How does a small helical protein grip a surface where greasy side chains sit among acids and bases? Our site on the growth inhibitor PemK poses that problem: a binder must cover the nonpolar groups without stranding the charged ones. We have no binding measurements, and every structure and effect here comes from computational prediction.

The target is MALPTPAPGLVISYAYLWRDQAGAGAEEGRKDRPCAIVLTTRDDEGDTVVYVAPITHSRPEGDHTAVALPPGVKRRLGLDAAASWIITRELNRFVWPGYDLRPVSRDKPDVFAWGFLPVELLEAVKRAVAAHQRAKRLRAVDRG

The starting binder, the running best at the outset, is NPMSPRLRAYIREIEADLRRAQRLYRAAVRAGGRGAERARQLRNRILERQLQLAMIFRHNAERQAREEREERGEGQ

The predicted pose of the binder on its target:
């Protein structure tokens, strides 16, 4: 089995469910997208719990905490050339590997991750997420 | 359901690592410029451990709150 080991910084292909869509009753994400693992923990049963932040092409209006992905990082990971941001005010949480983990492309059905963020970028993401948590503004959608 | 012994043991491991990282961080700061990179690495480790604890307690509280609502609904 070729599933990656989940670790902070790993960028996976995931059917992310936005917090506002979940609040409107949606139970599934509308499309697969790159998501960065921000943190792992364990649950009561000893299973690995993963927290992911979504990567989007939509420039975040009014959200100064979103972290831009530099073009060089996107190229090294094999992501597309369009400008992208990591959103840090919300996460999806799930037990690894989860039902919503997806292949990165149809041509590579057993590849689920692009690779790791540079340490400095991961640090910025973790700092922003932690700040949202401290301010009680961080949202987490439970995917199972 | 109360927090399992397995989860409590995991929390204790994180707390011990956090205390050790904080101690080492203070020593790296006292070392000045030679300790700057180590201090940065330790600060990031401290942040990660603090966030892990926060998210574990939040997740557990959400679980317990959900279970309480289900018990009230089933007990009526």
């Amino acid at each position: 089995m070729a599933l990656p080991t989940p670790a902070p910084g790993l960028v996976i292909s995931y059917a992310y469910l936005w917090r506002d869509q979940a609040g409107a009753g949606a139970e599934e994400g509308r499309k697969d997208r790159p998501c960065a693992i921000v943190l792992t923990t364990r649950d009561d049963e000893g299973d690995t719990v993963v927290y992911v932040a979504p990567i989007t092409h939509s420039r975040p209006e009014g959200d100064h905490t979103a972290v831009a992905l530099p073009p060089g990082v996107k190229r090294r990971l094999g992501l597309d050339a369009a400008a992208s941001w990591i959103i840090t005010r919300e996460l999806n949480r799930f037990v690894w590997p989860g039902y919503d983990l997806r292949p990165v492309s149809r041509d590579k059905p057993d590849v689920f991750a692009w690779g790791f963020l540079p340490v400095e970028l991961l640090e910025a993401v973790k700092r922003a997420v932690a700040a949202h948590q401290r301010a009680k503004r961080l949202r987490a959608v439970d995917r199972g | 359901n109360p927090m399992s012994p397995r989860l409590r043991a995991y929390i204790r491991e994180i707390e011990a690592d956090l205390r050790r990282a904080q101690r080492l961080y203070r020593a790296a700061v006292r070392a000045g410029g030679r300790g700057a990179e180590r201090a940065r690495q330790l600060r990031n480790r401290i942040l990660e451990r603090q966030l892990q604890l926060a998210m574990i307690f939040r997740h557990n509280a959400e679980r317990q709150a959900r279970e309480e609502r289900e018990e009230r609904g089933e007990g009526q």

The binder's second helix lies across target L39 and the helix bearing E123, K126 and Q133, while its N-terminal region meets target T41 to E45.

Does M55L+R58Q leave binding unchanged? Binder M55 nestles against target L39, Y51, Q133 and L138, and R58 hydrogen-bonds to Q133 and the L138 backbone. No, predicted binding goes down sharply. The mutant finds no reliable pose. Glutamine may be too short to make arginine's bonds, but this pair alone cannot assign blame.

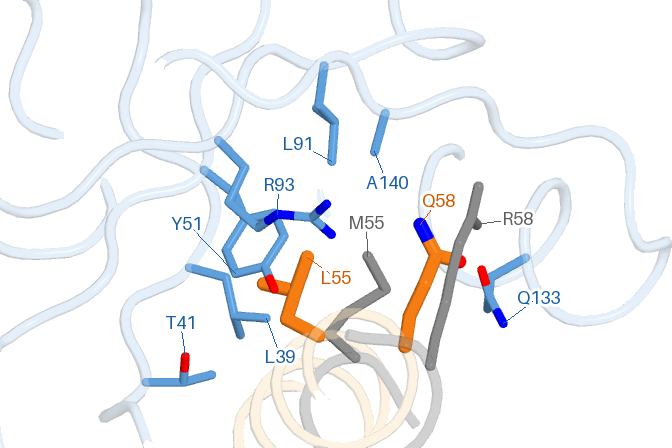
M55L+R58Q laid onto the earlier pose near target L39, Y51 and Q133, with old side chains gray, new ones orange and target residues blue. Throughout, dashed lines are the polar contacts of just the one model drawn; the text counts only contacts that most of the models share.

Would L7M+L51K count as affinity-maturing? Binder L7 rests on target D44, and L51 on L39, A130 and Q133. No, it severely erodes predicted affinity. No convincing complex forms, plausibly because lysine brings a charge into a largely nonpolar patch.

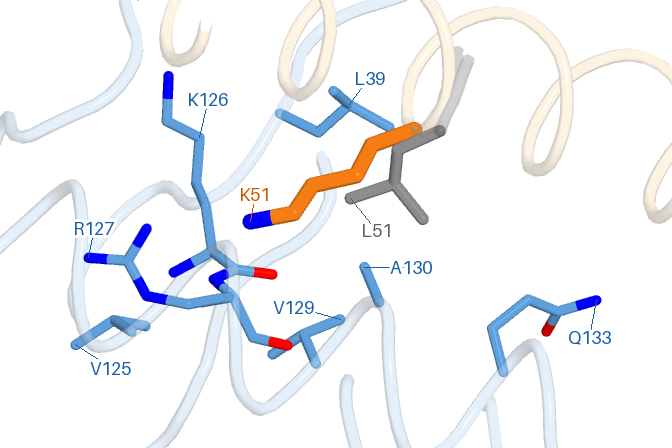
L51K laid onto the earlier pose, near target L39, V129, A130 and Q133.

What happens to affinity with Q41I+M55L? Binder Q41 has no steady partner, and M55 still sits among target L39, Y51, Q133 and L138. Predicted affinity rises, and this mutant becomes the running best. I41 makes no steady contact either, while L55 keeps L39 and Y51. Binder E48 gains contact with L39, A54 meets Q133 and H59 hydrogen-bonds to R93, although the salt bridges from E62 to target R93 and R63 to target D44 disappear. The helix may seat better, but neither replacement can take sole credit. Since leucine is tolerated here, R58Q looks the likelier cause of the earlier loss.

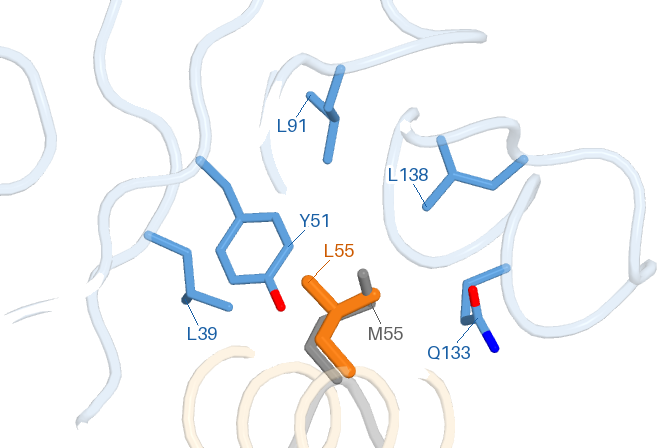
M55L with target L39, Y51, L91, Q133 and L138.

True or false: Q52Y+H59E weakens the binder? Its Q52 lies against target L39 and T41 and hydrogen-bonds to the T40 backbone, while H59 bonds to R93. True, it is predicted to become much weaker. The pose changes, with Y52 over by target Q133, K136, L138 and R139, and E59 only grazing A130 and R134. An acid might seem to suit R93, but the bulky tyrosine may prevent the original seating.

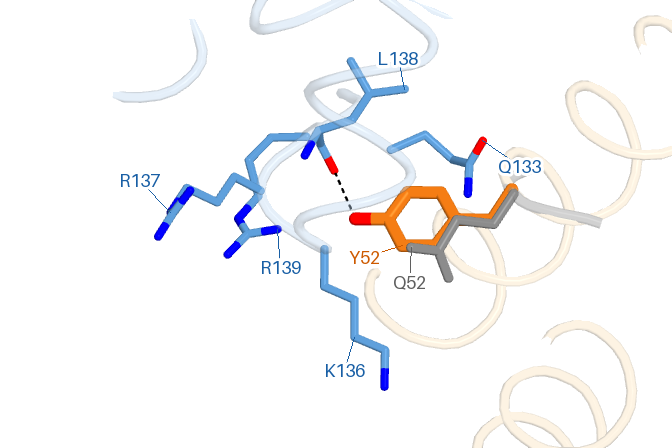
Q52Y near target Q133, K136, L138 and R139, with the old binder laid onto the new pose.

Will L47I+L55I+I56M+R58K let the binder engage more strongly? Its L47 touches target K126, R127 and A130, L55 touches L39 and Y51, I56 touches T41, and R58 holds Q133 and the L138 backbone. No, far less strongly, in the prediction. I55 and M56 keep their partners, while I47 retains only R127. K58 loses both hydrogen bonds and sits near the like charge of target R139, which suggests that positive charge alone cannot do arginine's job.

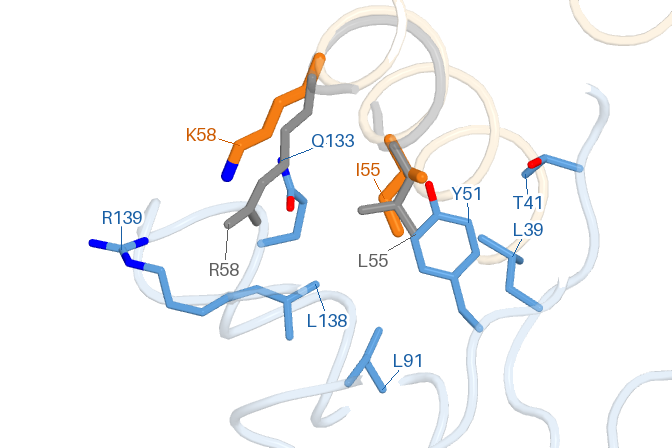
L55I and R58K with target L39, Y51, Q133, L138 and R139.

Where would you sort Y25L+N44D+L47V+G75P: stronger, weaker or no change? Binder Y25 and G75 have no steady partners, N44 hydrogen-bonds to target E123, and L47 touches K126, R127 and A130. Stronger, by prediction, and all four replacements enter the running best. The binder's new D44 forms a salt bridge with K126, perhaps outweighing its closeness to the acidic E123. V47 touches only K126, and L25 and P75 stay clear of the target. The bridge is a tempting explanation, though nothing isolates it.

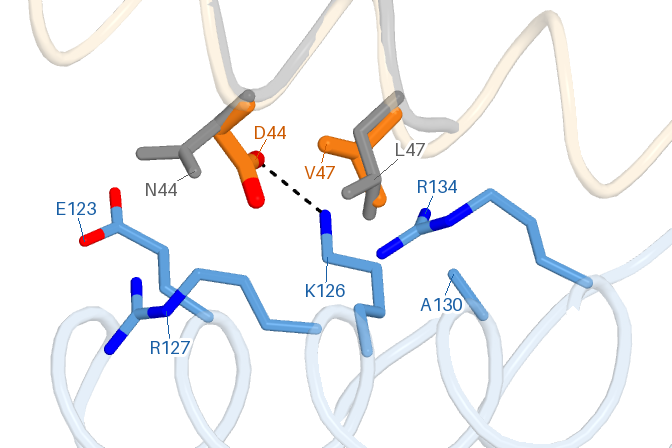
L47V and N44D with target E123, K126, R127 and A130.

Does E48N+R58M leave binding as it is? Binder E48 contacts target L39 and forms a salt bridge with K126, and R58 bonds to Q133 and the L138 backbone. No, computed binding drops steeply. The binder docks differently, with M58 against L39 and K126 and N48 merely brushing L138 to A140. Removing polar anchors on both sides of the nonpolar center probably lets the helix wander.

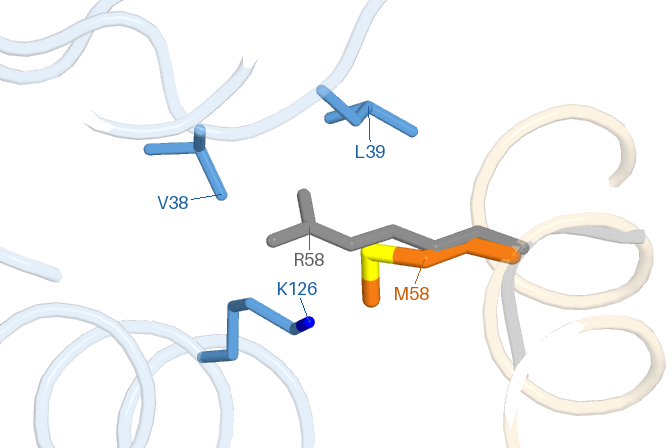
R58M near target V38, L39 and K126, with the old binder laid onto the new pose.

Is S4W+Y10E an affinity-maturing change? Binder S4 hydrogen-bonds to target D44, and Y10 leans on T41 and R42. No, modelled affinity erodes badly. W4 touches D44 without the hydrogen bonds, and E10 reaches only R42. Binder L7 also loses D44, and E48 loses L39. Trading a broad ring for an acid beside an already acidic loop may loosen this edge.

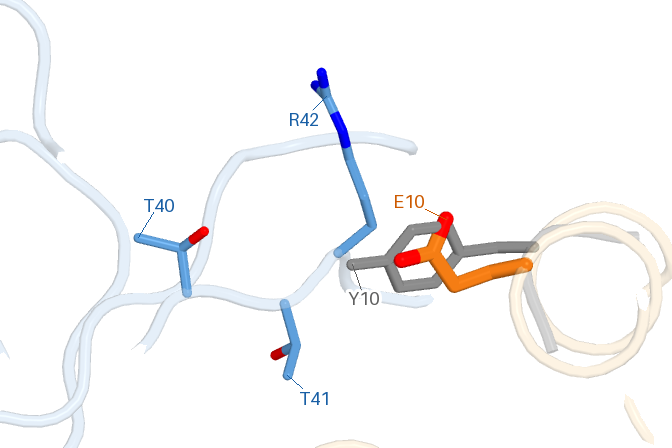
Y10E with target T40, T41 and R42.

What becomes of affinity with Q52K+R58L? Binder Q52 fits against target L39 and T41 and bonds to the T40 backbone, while R58 bonds to Q133 and the L138 backbone. Predicted affinity falls a long way. K52 only skims its old neighbors, L58 has no steady partner, and V47 slips off K126. Both replacements give up hydrogen bonds to the target's backbone, a likely reason for the loss.

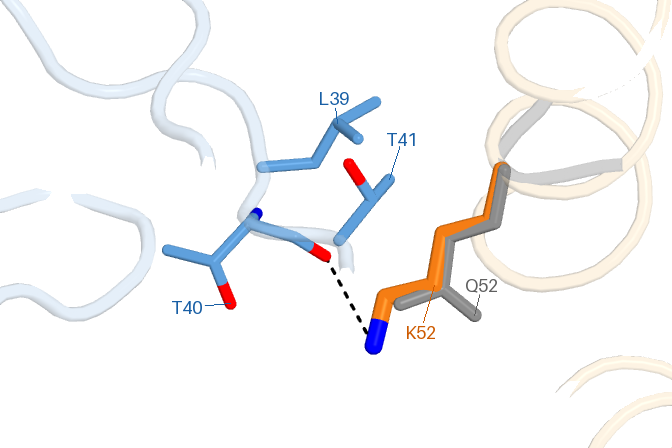
Q52K with target L39, T40 and T41.

True or false: I11V+R20E+R38L+F57Y makes a weaker binder? None of these binder positions steadily touches the target. False, its predicted binding hardly shifts, and the running best stands. The new side chains also stay out of the interface, which probably explains why even a charge reversal passes unnoticed.

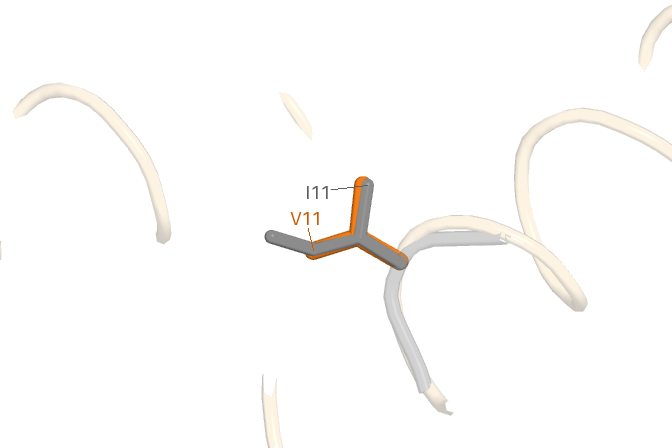
I11V, with no target residue close enough to draw.

Will E48R+L55K tighten the binder's hold? Its E48 touches target L39 and pairs with K126, and L55 lies against L39 and Y51. No, the expected hold is far looser, with no dependable pose. Arginine would face the positive K126 and lysine would put a charge on nonpolar surface, so either could be responsible.

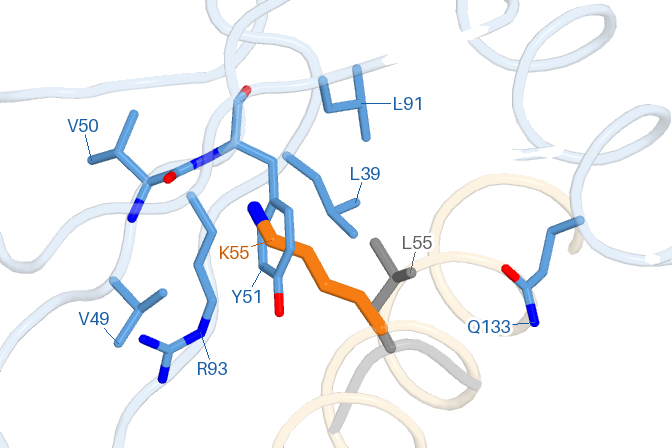
L55K laid onto the earlier pose, near target L39, Y51 and L91.

Which bin takes E48K+L55F: stronger, weaker or no change? Again we replace the binder's acid beside target K126 and its leucine against L39 and Y51. Much weaker, says the prediction, and the mutant settles nowhere clearly. Position 55 stays nonpolar this time, which casts suspicion on the charge reversal, although the ring may also be too large.

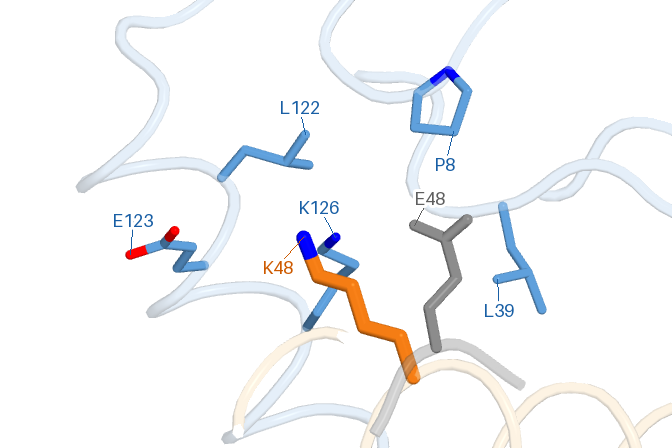
E48K laid onto the earlier pose, near target L39, E123 and K126.

Is binding unchanged by L7D+Y10D+E48L+L55P? Binder L7 touches target D44, Y10 touches T41 and R42, E48 pairs with K126, and L55 covers L39 and Y51. No, predicted binding plunges, leaving no credible pose. Several causes are plausible: new acids approach an acidic loop, a salt bridge is removed, and proline interrupts the main binding helix.

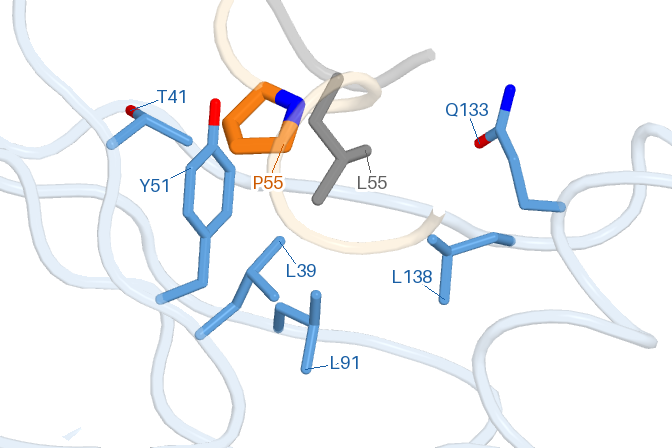
L55P laid onto the earlier pose, near target L39, T41 and Y51.

Would Y10Q+E48R mature affinity? Binder Y10 rests on target T41 and R42, and E48 on L39 and K126. No, computed affinity is greatly eroded, and no placement is trustworthy. With L55 intact, repulsion between R48 and K126 is a natural suspect, but losing the tyrosine ring could matter too.

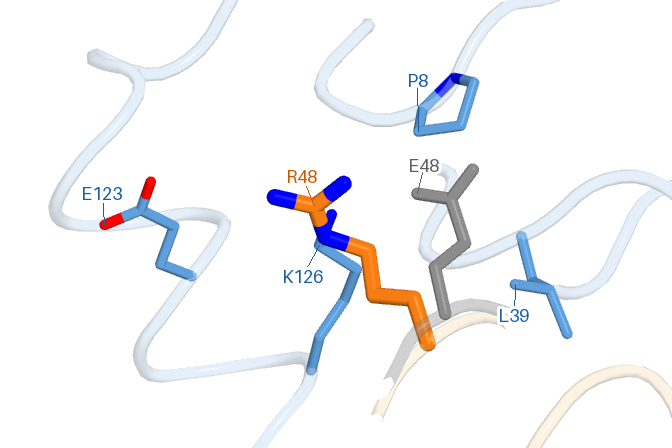
E48R laid onto the earlier pose, near target L39, E123 and K126.

What does M3F+S4E+L51S+I56F do to affinity? Binder M3 grazes target D44 and S4 bonds to it, L51 sits among L39, V129, A130 and Q133, and I56 touches T41. Predicted affinity falls heavily, and no well-defined complex emerges. Serine would leave the nonpolar patch poorly filled, E4 could repel target D44, and F56 might crowd T41.

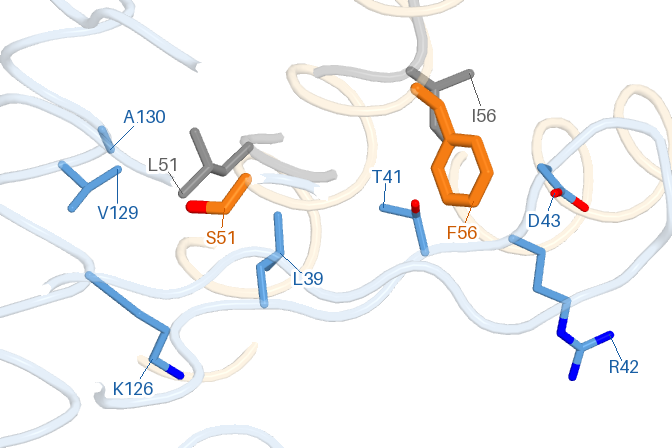
L51S and I56F laid onto the earlier pose, near target L39, T41, V129 and A130.

True or false: I11V+I14L+G33E+I56V weakens binding? Of these binder residues, only I56 steadily meets the target, at T41. False, modelled binding stays about level, and the running best is kept. V56 still reaches T41, and binder L7 gains contact with D43, while S4 loses its hydrogen bonds to target D44. Those bonds therefore seem dispensable in this setting.

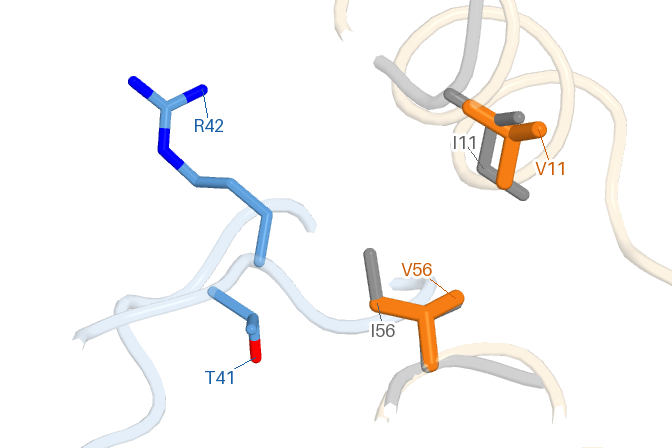
I56V and I11V with target T41 and R42.

The overall best carries Y25L+Q41I+N44D+L47V+M55L+G75P and is predicted to bind better than the start, through a confidently modelled interface: NPMSPRLRAYIREIEADLRRAQRLLRAAVRAGGRGAERARILRDRIVERQLQLALIFRHNAERQAREEREERGEPQ

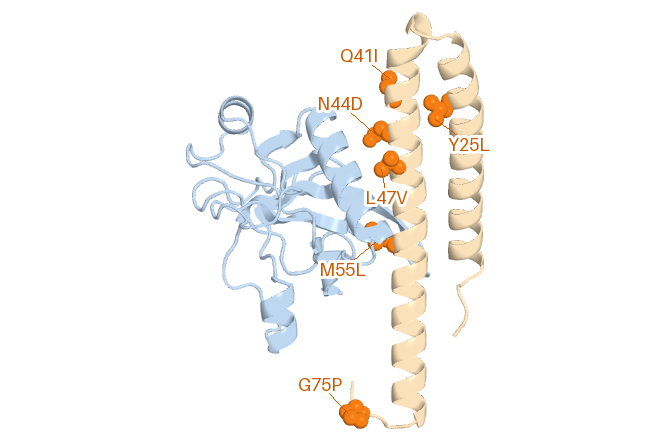
The whole final complex, target pale blue and binder pale orange, with side chains that differ from the start as orange spheres.

So what does this target want? Replacements always come in groups here, so each preference is an inference. The predictions favor a nonpolar center, with binder leucines at 51 and 55 covering target L39, V129, A130 and Y51, and isoleucine or valine at 56 against T41. Around it they favor polar anchors: acids at binder 44 and 48 for target K126, glutamine at 52 for the T40 backbone, arginine at 58 for Q133 and the L138 backbone, and histidine at 59 for R93. On the first helix, they favor keeping binder L7 and Y10 against target T41 to D44.

They disfavor a positive charge at binder 48, charged or small polar residues in the center, proline in the binding helix, added acids near target D44, and every substitute tried for Q52 or R58. Positions away from the interface appear much freer to vary.